Client: The target is the phage gp6-like head-tail connector protein from Rhodobacterales.

Target sequence: MTPYLVVPPATMPVDLAALKAHLRVDGYTDNAQIEALQAGAVAMLDGWGGALGRCILPQTWAIDVTGPGPHLLPFPDASDVAVTAEGGALSSVQRNGALGVSVEVQDASAGQDITITAQYALPDARRPAAEVLIKLIVGNWYENRESVVVGMSVNELPMAANALISALRWFRV

Starting binder: SEEEEIRSMTFEEFLRRTFRVVREALREARRRLGGSASSEELLREFLRLFRRRVPPLVRIWFASR

Here is the predicted structure of the unmutated complex.
């Protein structure tokens, strides 16, 4: 099954002032470019198809499945799990395990089409690491924006960014 | 093949390739919207274009990492 986005994140993970402080940028001339760089970094990392295999800011995704399960959810860190079918809402049980989050829907019939909707967000304890990761990627792109033609210089920031990705990644089984 | 080339990149090379996609998507978004588009319109179009191109790169490079 492929999840689909129901409610997108309300904001970007790092505010513009914090990005500009990291980049040592004064003034407003590059604001739009810096915002685009963050949007690109988030799109590369976040949600379905992203490098982290998980969601950063609170957002709601759904999957369409059949029967009582157990159904493995597409991301970790699920909350507010809701199950609906043609006849209305169904009760469910969320189980957190070594392979991820699963949902059981005892009242669903074996052939019954149901929709499982949940909110996903990175735990608060992990949020600072995601913010640093975004800053490092944006910083790498911003610092090389004019030197892309000659940008063959060695940069230690990619190693730190890759280590953070490894620390934050979740592998769906 | 293109996939083998992508898999063989260092992370730094991967970031540079992704940055090229950023620049190309932004340039194309500006072309499609014209010079008078708002920053919000530009960002929305940029993301639409960017999200089509990056998931294959991410999938391939991270597949065995």
């Amino acid at each position: 099954m492929t999840p689909y986005l129901v409610v997108p994140p309300a904001t970007m993970p790092v505010d513009l002032a914090a990005l500009k402080a990291h980049l040592r940028v004064d003034g407003y001339t590059d604001n739009a470019q810096i915002e685009a760089l963050q949007a690109g970094a988030v799109a590369m990392l976040d949600g379905w198809g992203g490098a982290l295999g998980r969601c950063i800011l609170p957002q709601t995704w759904a999957i369409d499945v059949t029967g009582p399960g157990p159904h493995l959810l597409p991301f970790p860190d699920a909350s507010d799990v809701a199950v609906t079918a043609e006849g209305g809402a169904l009760s469910s049980v969320q189980r957190n395990g070594a392979l991820g989050v699963s949902v059981e829907v005892q009242d669903a019939s074996a052939g019954q089409d149901i929709t499982i909707t949940a909110q996903y967000a990175l735990p608060d304890a992990r949020r600072p690491a995601a913010e640093v990761l975004i800053k490092l990627i944006v910083g790498n792109w911003y610092e090389n924006r004019e030197s892309v033609v000659v940008g063959m210089s060695v940069n230690e920031l990619p190693m730190a960014a890759n280590a953070l990705i490894s620390a934050l990644r979740w592998f769906r089984v | 093949s293109e996939e083998e080339e992508i898999r063989s990149m260092t992370f730094e090379e991967f970031l540079r390739r992704t940055f090229r996609v950023v620049r190309e998507a932004l340039r194309e978004a500006r072309r499609r919207l014209g010079g008078s588009a708002s920053s919000e319109e530009l960002l929305r179009e940029f993301l639409r274009l960017f999200r089509r191109r990056v998931p294959p790169l991410v999938r391939i490079w991270f597949a065995s990492r």

Consultant: Every structure and binding effect discussed here is predicted, and none is measured.

Client: What does R51Y do in the binder's third helix?

Consultant: It ranks far worse than the starting design, our template. Arg51 rests against the target's Ala43, but with tyrosine no reliable complex emerges. A rigid ring may fit here less easily than a flexible, charged chain.

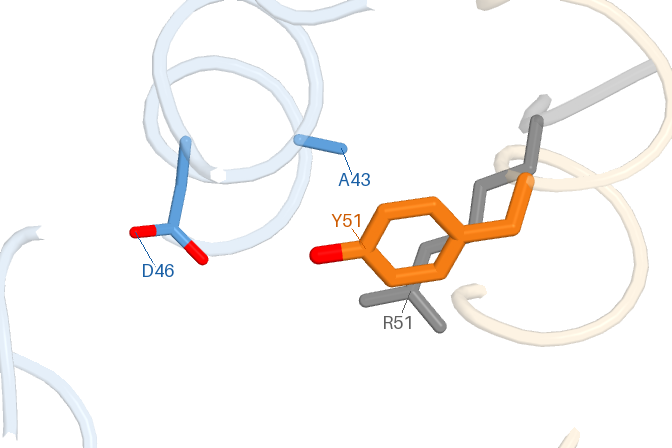
R51Y near the target's Ala43 and Asp46, with the old side chain gray, the new one orange and target residues blue. Here and below, any dashes link polar atoms that lie close in one sampled model; the text counts only contacts that most of the models share.

Client: And E12T, in the second helix?

Consultant: That is predicted to be strongly deleterious. Glu12 packs against the target's Pro158, whereas the design with short, branched threonine finds no dependable binding position.

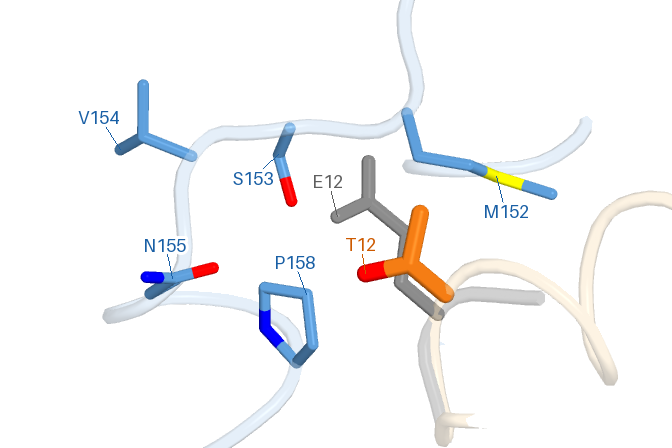
E12T beside target residues Met152 to Asn155 and Pro158.

Client: What about F19G, also in helix 2?

Consultant: The swap is predicted to be neutral, so the template stays. Phe19 lies against the target's Leu37, Trp141 and Arg145, while glycine only grazes Trp141. The binder's Phe14 and Thr18 lose their packing too, but its Leu26 reaches the target's Gln33, which may partly compensate.

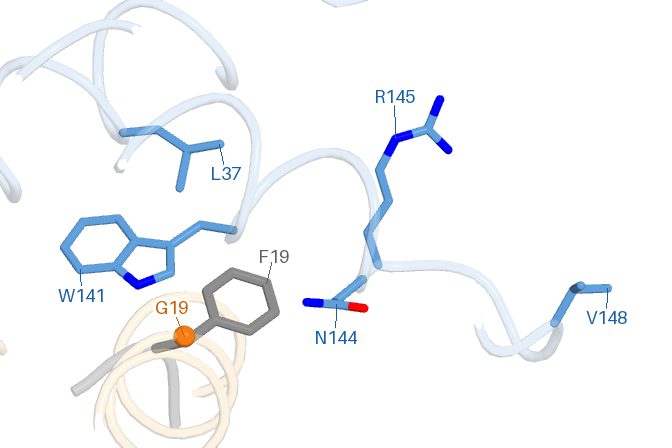
F19G with the target's Leu37, Trp141, Asn144, Arg145 and Val148.

Client: How does E12M fare?

Consultant: It underperforms badly in silico. Methionine is long enough to mimic glutamate's contact with the target's Pro158, yet the binder's placement becomes uncertain. Length alone seems insufficient.

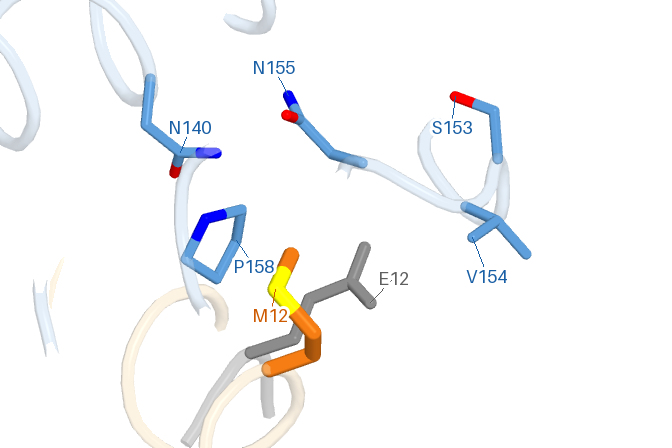
E12M overlaid on the template's pose, near the target's Asn140, Ser153 to Asn155 and Pro158.

Client: What happens with R16K in helix 2?

Consultant: It is far inferior by the score. Arg16 has no consistent target contact, and lysine keeps its charge, yet no convincing complex forms. The contacts don't explain this.

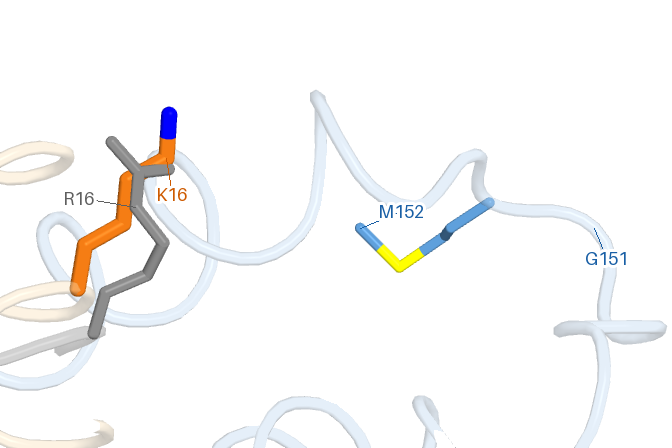
R16K near the target's Gly151 and Met152.

Client: And F62L, near the end of helix 3?

Consultant: This is predicted to impair binding severely. Phe62 nestles against the target's Ala51, Ile165 and Arg169, with a backbone hydrogen bond to Arg169. Leucine gives no reliable pose, perhaps because it lacks the ring's broad, flat face.

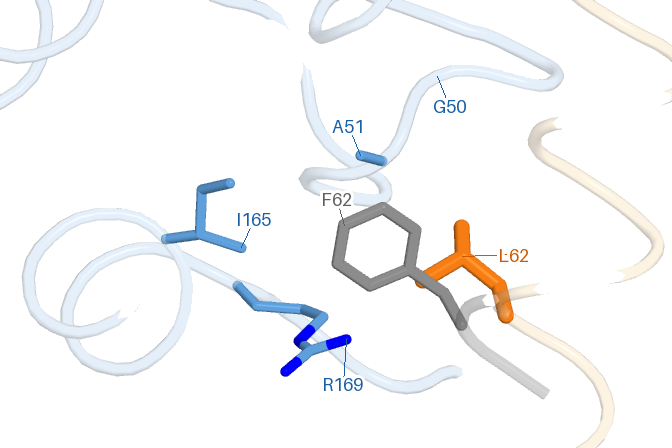
F62L with the target's Gly50, Ala51, Ile165 and Arg169.

Client: What of F62V?

Consultant: It ranks much worse, again without a settled pose. Valine is smaller still and presumably cannot span the target's Ala51 and Ile165 as phenylalanine does.

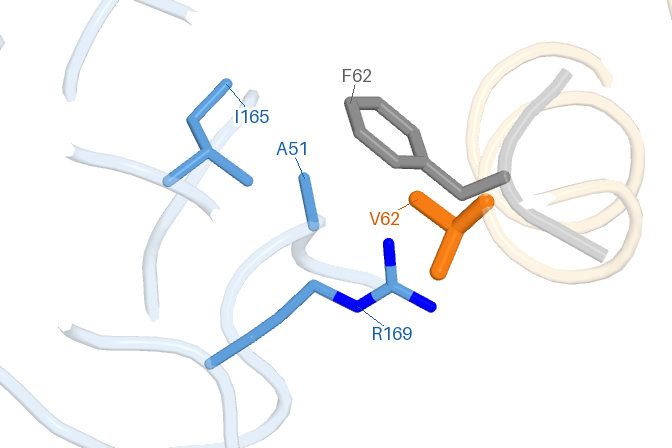
F62V with the target's Ala51, Ile165 and Arg169.

Client: How about E12W?

Consultant: Tryptophan is predicted to be highly deleterious, leaving no trustworthy complex. Small, flexible and bulky replacements all give that result beside the target's Pro158. None is charged, so glutamate's charge may matter, although its contacts show no salt bridge.

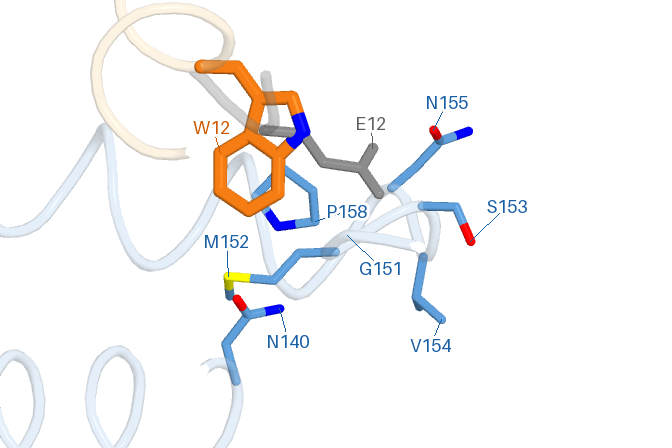
E12W beside the target's Asn140, Gly151 to Asn155 and Pro158.

Client: What does R23V do in helix 2?

Consultant: It ranks far below the template. Arg23 only brushes the target's Val148, which hardly explains why the valine design has no clear pose. Valine's lower helix propensity could contribute.

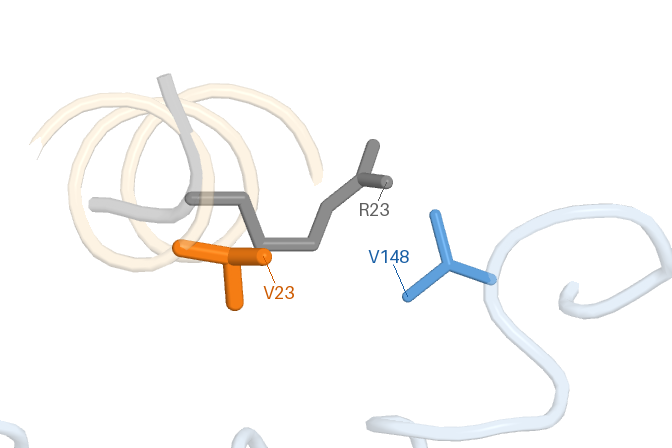
R23V overlaid on the template's pose, near the target's Val148.

Client: And L47G in helix 3?

Consultant: The design is greatly inferior by the score. Leu47 covers the target's Ala39, and with glycine no credible complex appears. Removing the side chain probably costs both hydrophobic packing and helix stability.

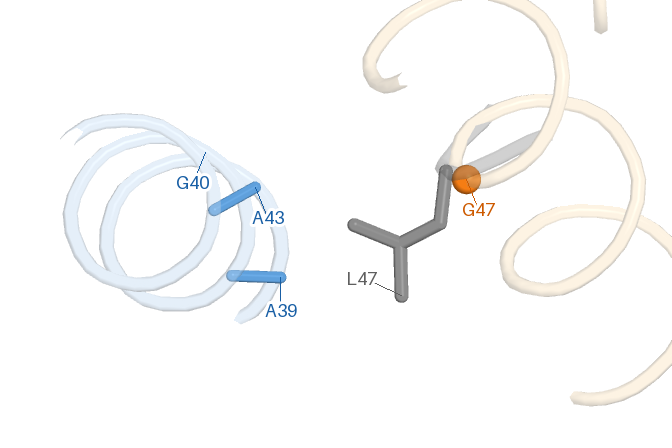
L47G overlaid on the template's pose, with the target's Ala39, Gly40 and Ala43.

Client: How does F11S come out, in helix 2?

Consultant: It is predicted to impair binding sharply. Phe11 spreads across the target's Pro158, Ala161, Asn162 and Ile165. Small, polar serine is unlikely to cover that mostly nonpolar patch, and the model cannot place the binder with confidence.

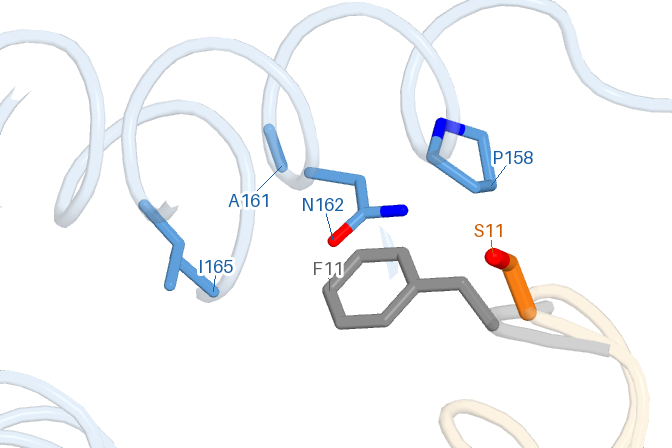
F11S overlaid on the template's pose, with the target's Pro158, Ala161, Asn162 and Ile165.

Client: What about R65H, at the binder's C-terminus?

Consultant: It outperforms the template in silico and replaces it. Arg65 makes a backbone hydrogen bond to the target's Arg169, which histidine merely skims. The binder's Leu26 gains the target's Ala36, while its Thr18 and Val54 lose the target's Trp141 and Met44, respectively. These shifts offer no clear explanation, but less positive charge beside Arg169 may help.

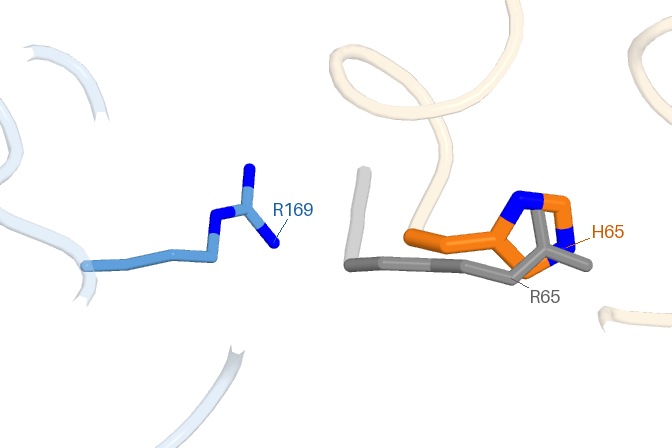
R65H beside the target's Arg169.

Client: And V22F in helix 2?

Consultant: This is predicted to improve binding, and joins R65H in the template. Val22 packs only against the target's Trp141, whereas phenylalanine also reaches Ala36, Leu37 and Gly40. The ring plausibly fills space left open by the small alanine and glycine. Elsewhere, the binder's Val54 regains the target's Met44, while its Phe14, Leu15 and Leu26 lose some packing.

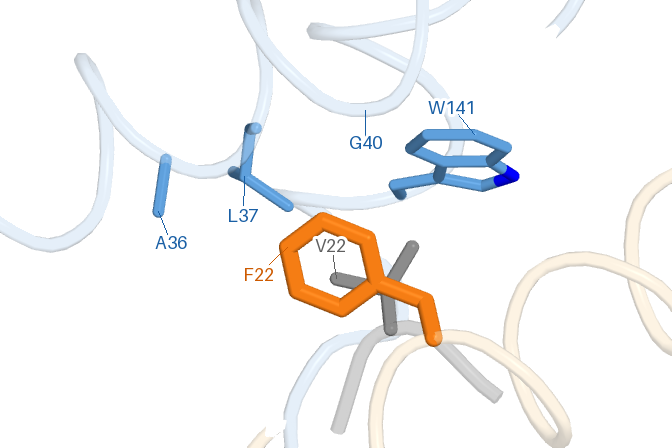
V22F with the target's Ala36, Leu37, Gly40 and Trp141.

Client: What does F62W do on this template?

Consultant: It underperforms by a wide margin in silico. Tryptophan retains the target's Ala51 and Ile165 and the backbone hydrogen bond, but trades packing on Arg169 for Leu45. The binder's Phe11, Leu15 and Phe50 gain contacts, while its Glu12 leaves the target's Pro158. The larger ring may nudge the whole binder into a poorer fit.

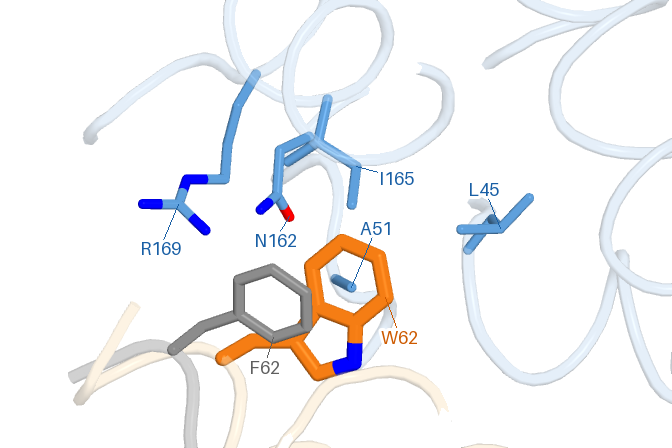
F62W with the target's Leu45, Ala51, Asn162, Ile165 and Arg169.

Client: And R51Y in this background?

Consultant: Again it ranks far worse. Tyrosine packs against the target's Ala43, which arginine now scarcely meets, and the binder's Leu15 and Thr18 gain contacts. However, its Phe22 loses the target's Trp141 and its Val54 loses Met44, suggesting that accommodating the ring disturbs more valuable packing.

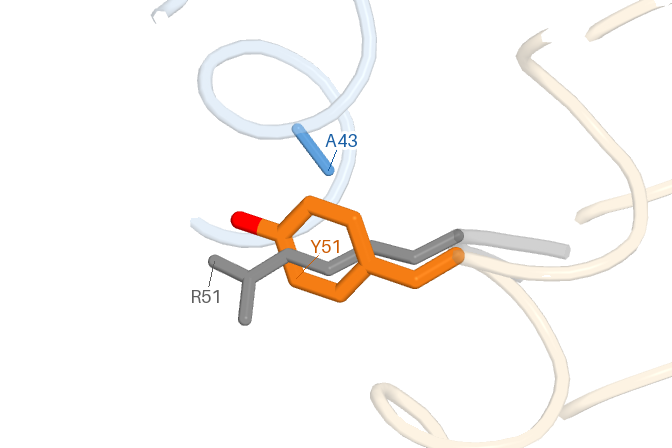
R51Y beside the target's Ala43.

Client: What happens with T18A in helix 2?

Consultant: That design is superior by the score and becomes the template. Thr18 presses on the target's Met44, while alanine only lightly touches Met44 and Trp141, and the binder's Phe14 recovers its contact with Met44. A small, helix-friendly residue may let its neighbors settle against this hydrophobic surface.

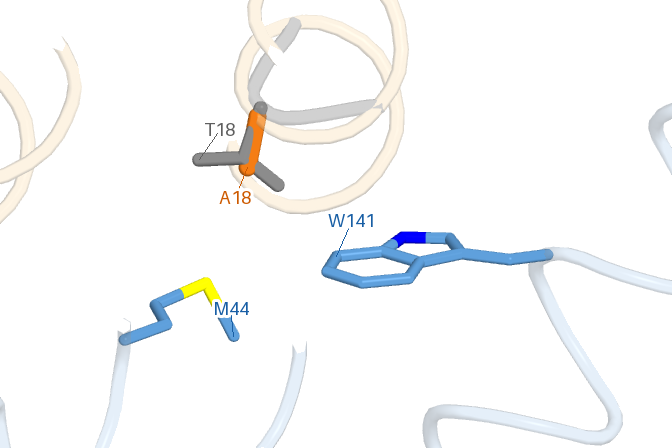
T18A with the target's Met44 and Trp141.

Client: How does F62W fare alongside Ala18?

Consultant: It is still predicted to be strongly deleterious, although tryptophan keeps phenylalanine's contacts. The binder's Phe50 and Val58 gain the target's Met44, but its Phe14 loses that residue, and its Phe11 loses the target's Asn162 and Ile165. The extra bulk appears to displace other anchors.

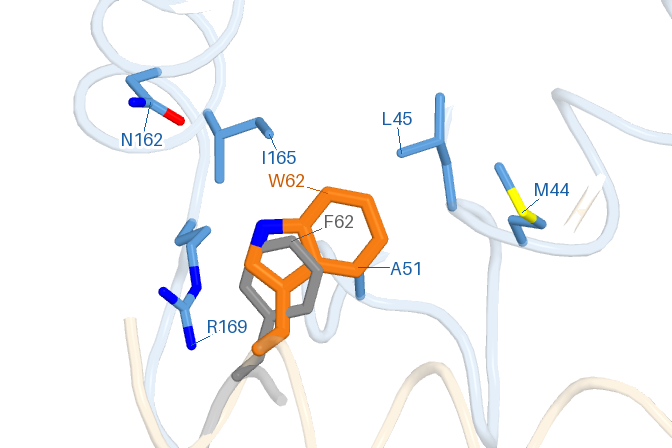
F62W with the target's Met44, Leu45, Ala51, Asn162, Ile165 and Arg169.

Client: And F62I?

Consultant: It ranks worse, plainly though not drastically. Isoleucine keeps the target's Ala51 and Arg169, including the backbone hydrogen bond, but misses Ile165. Phenylalanine seems to reach across this patch without crowding it.

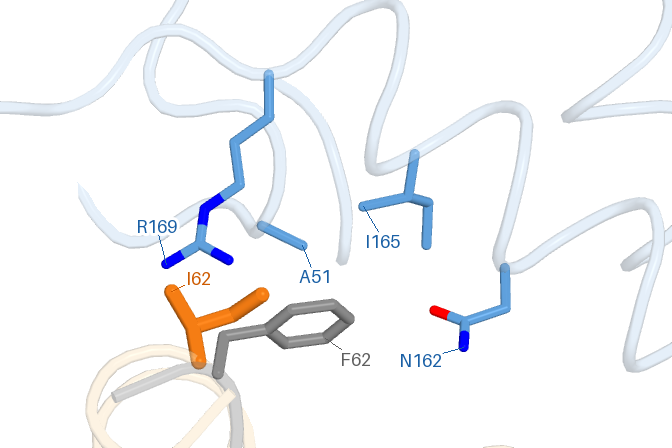
F62I with the target's Ala51, Asn162, Ile165 and Arg169.

Client: What about F22I?

Consultant: The swap is predicted to impair binding greatly. Phe22 bridges the target's Ala36, Leu37, Gly40 and Trp141, and isoleucine yields no reliable pose. Losing the ring probably matters, but cannot be the whole explanation, since earlier designs hold a pose with valine here.

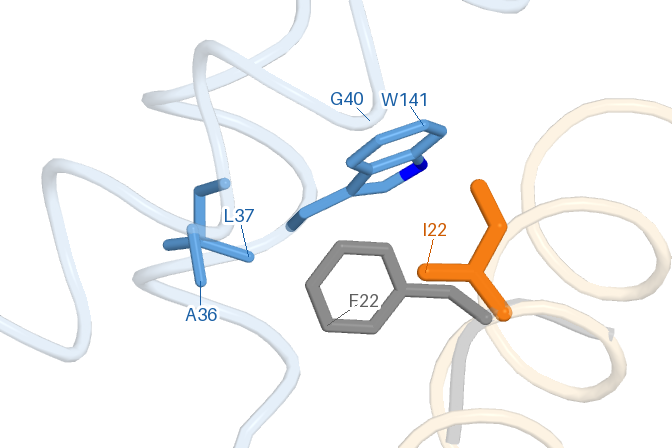
F22I overlaid on the template's pose, with the target's Ala36, Leu37, Gly40 and Trp141.

Client: Which design is best overall?

Consultant: The one carrying T18A, V22F and R65H. It ranks far better than the start, and its interface is predicted with confidence.

Final binder: SEEEEIRSMTFEEFLRRAFRVFREALREARRRLGGSASSEELLREFLRLFRRRVPPLVRIWFASH

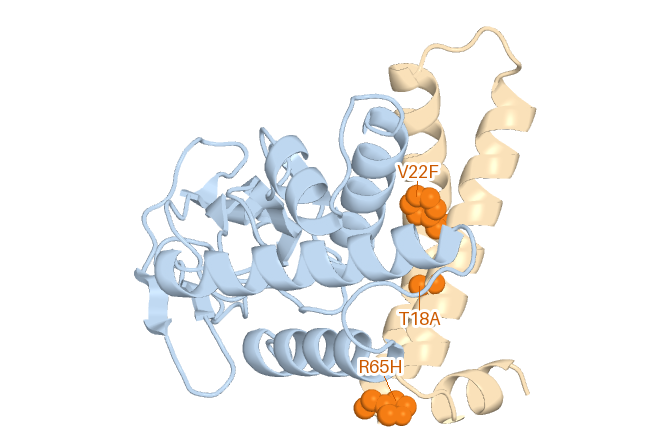
The final complex, with the target pale blue, the binder pale orange and the changed side chains as orange spheres.

Client: What does this target want from a binder?

Consultant: The predictions favor two helices presenting well-fitted hydrophobic side chains. On the binder, Phe11 covers the target patch from Pro158 to Ile165, Phe22 spans the target's Ala36, Leu37, Gly40 and Trp141, and Phe62 meets its Ala51, Ile165 and Arg169. Leu47 covers the target's Ala39, with support from the binder's Leu43, Phe46 and Phe50 along the same target helix. The binder's Phe14 and Val54 rest on the target's Met44.

The predictions also favor small alanine at binder position 18, histidine over arginine at 65, and keeping the charged Glu12, Arg16, Arg23 and Arg51. They argue against shrinking binder residues 11, 22 or 47, placing tyrosine at 51, or using either tryptophan or an aliphatic side chain at 62. Contacts alone are an imperfect guide: the binder's well-packed Phe19 appears dispensable in the starting design, while its Arg16 appears important without any steady contact.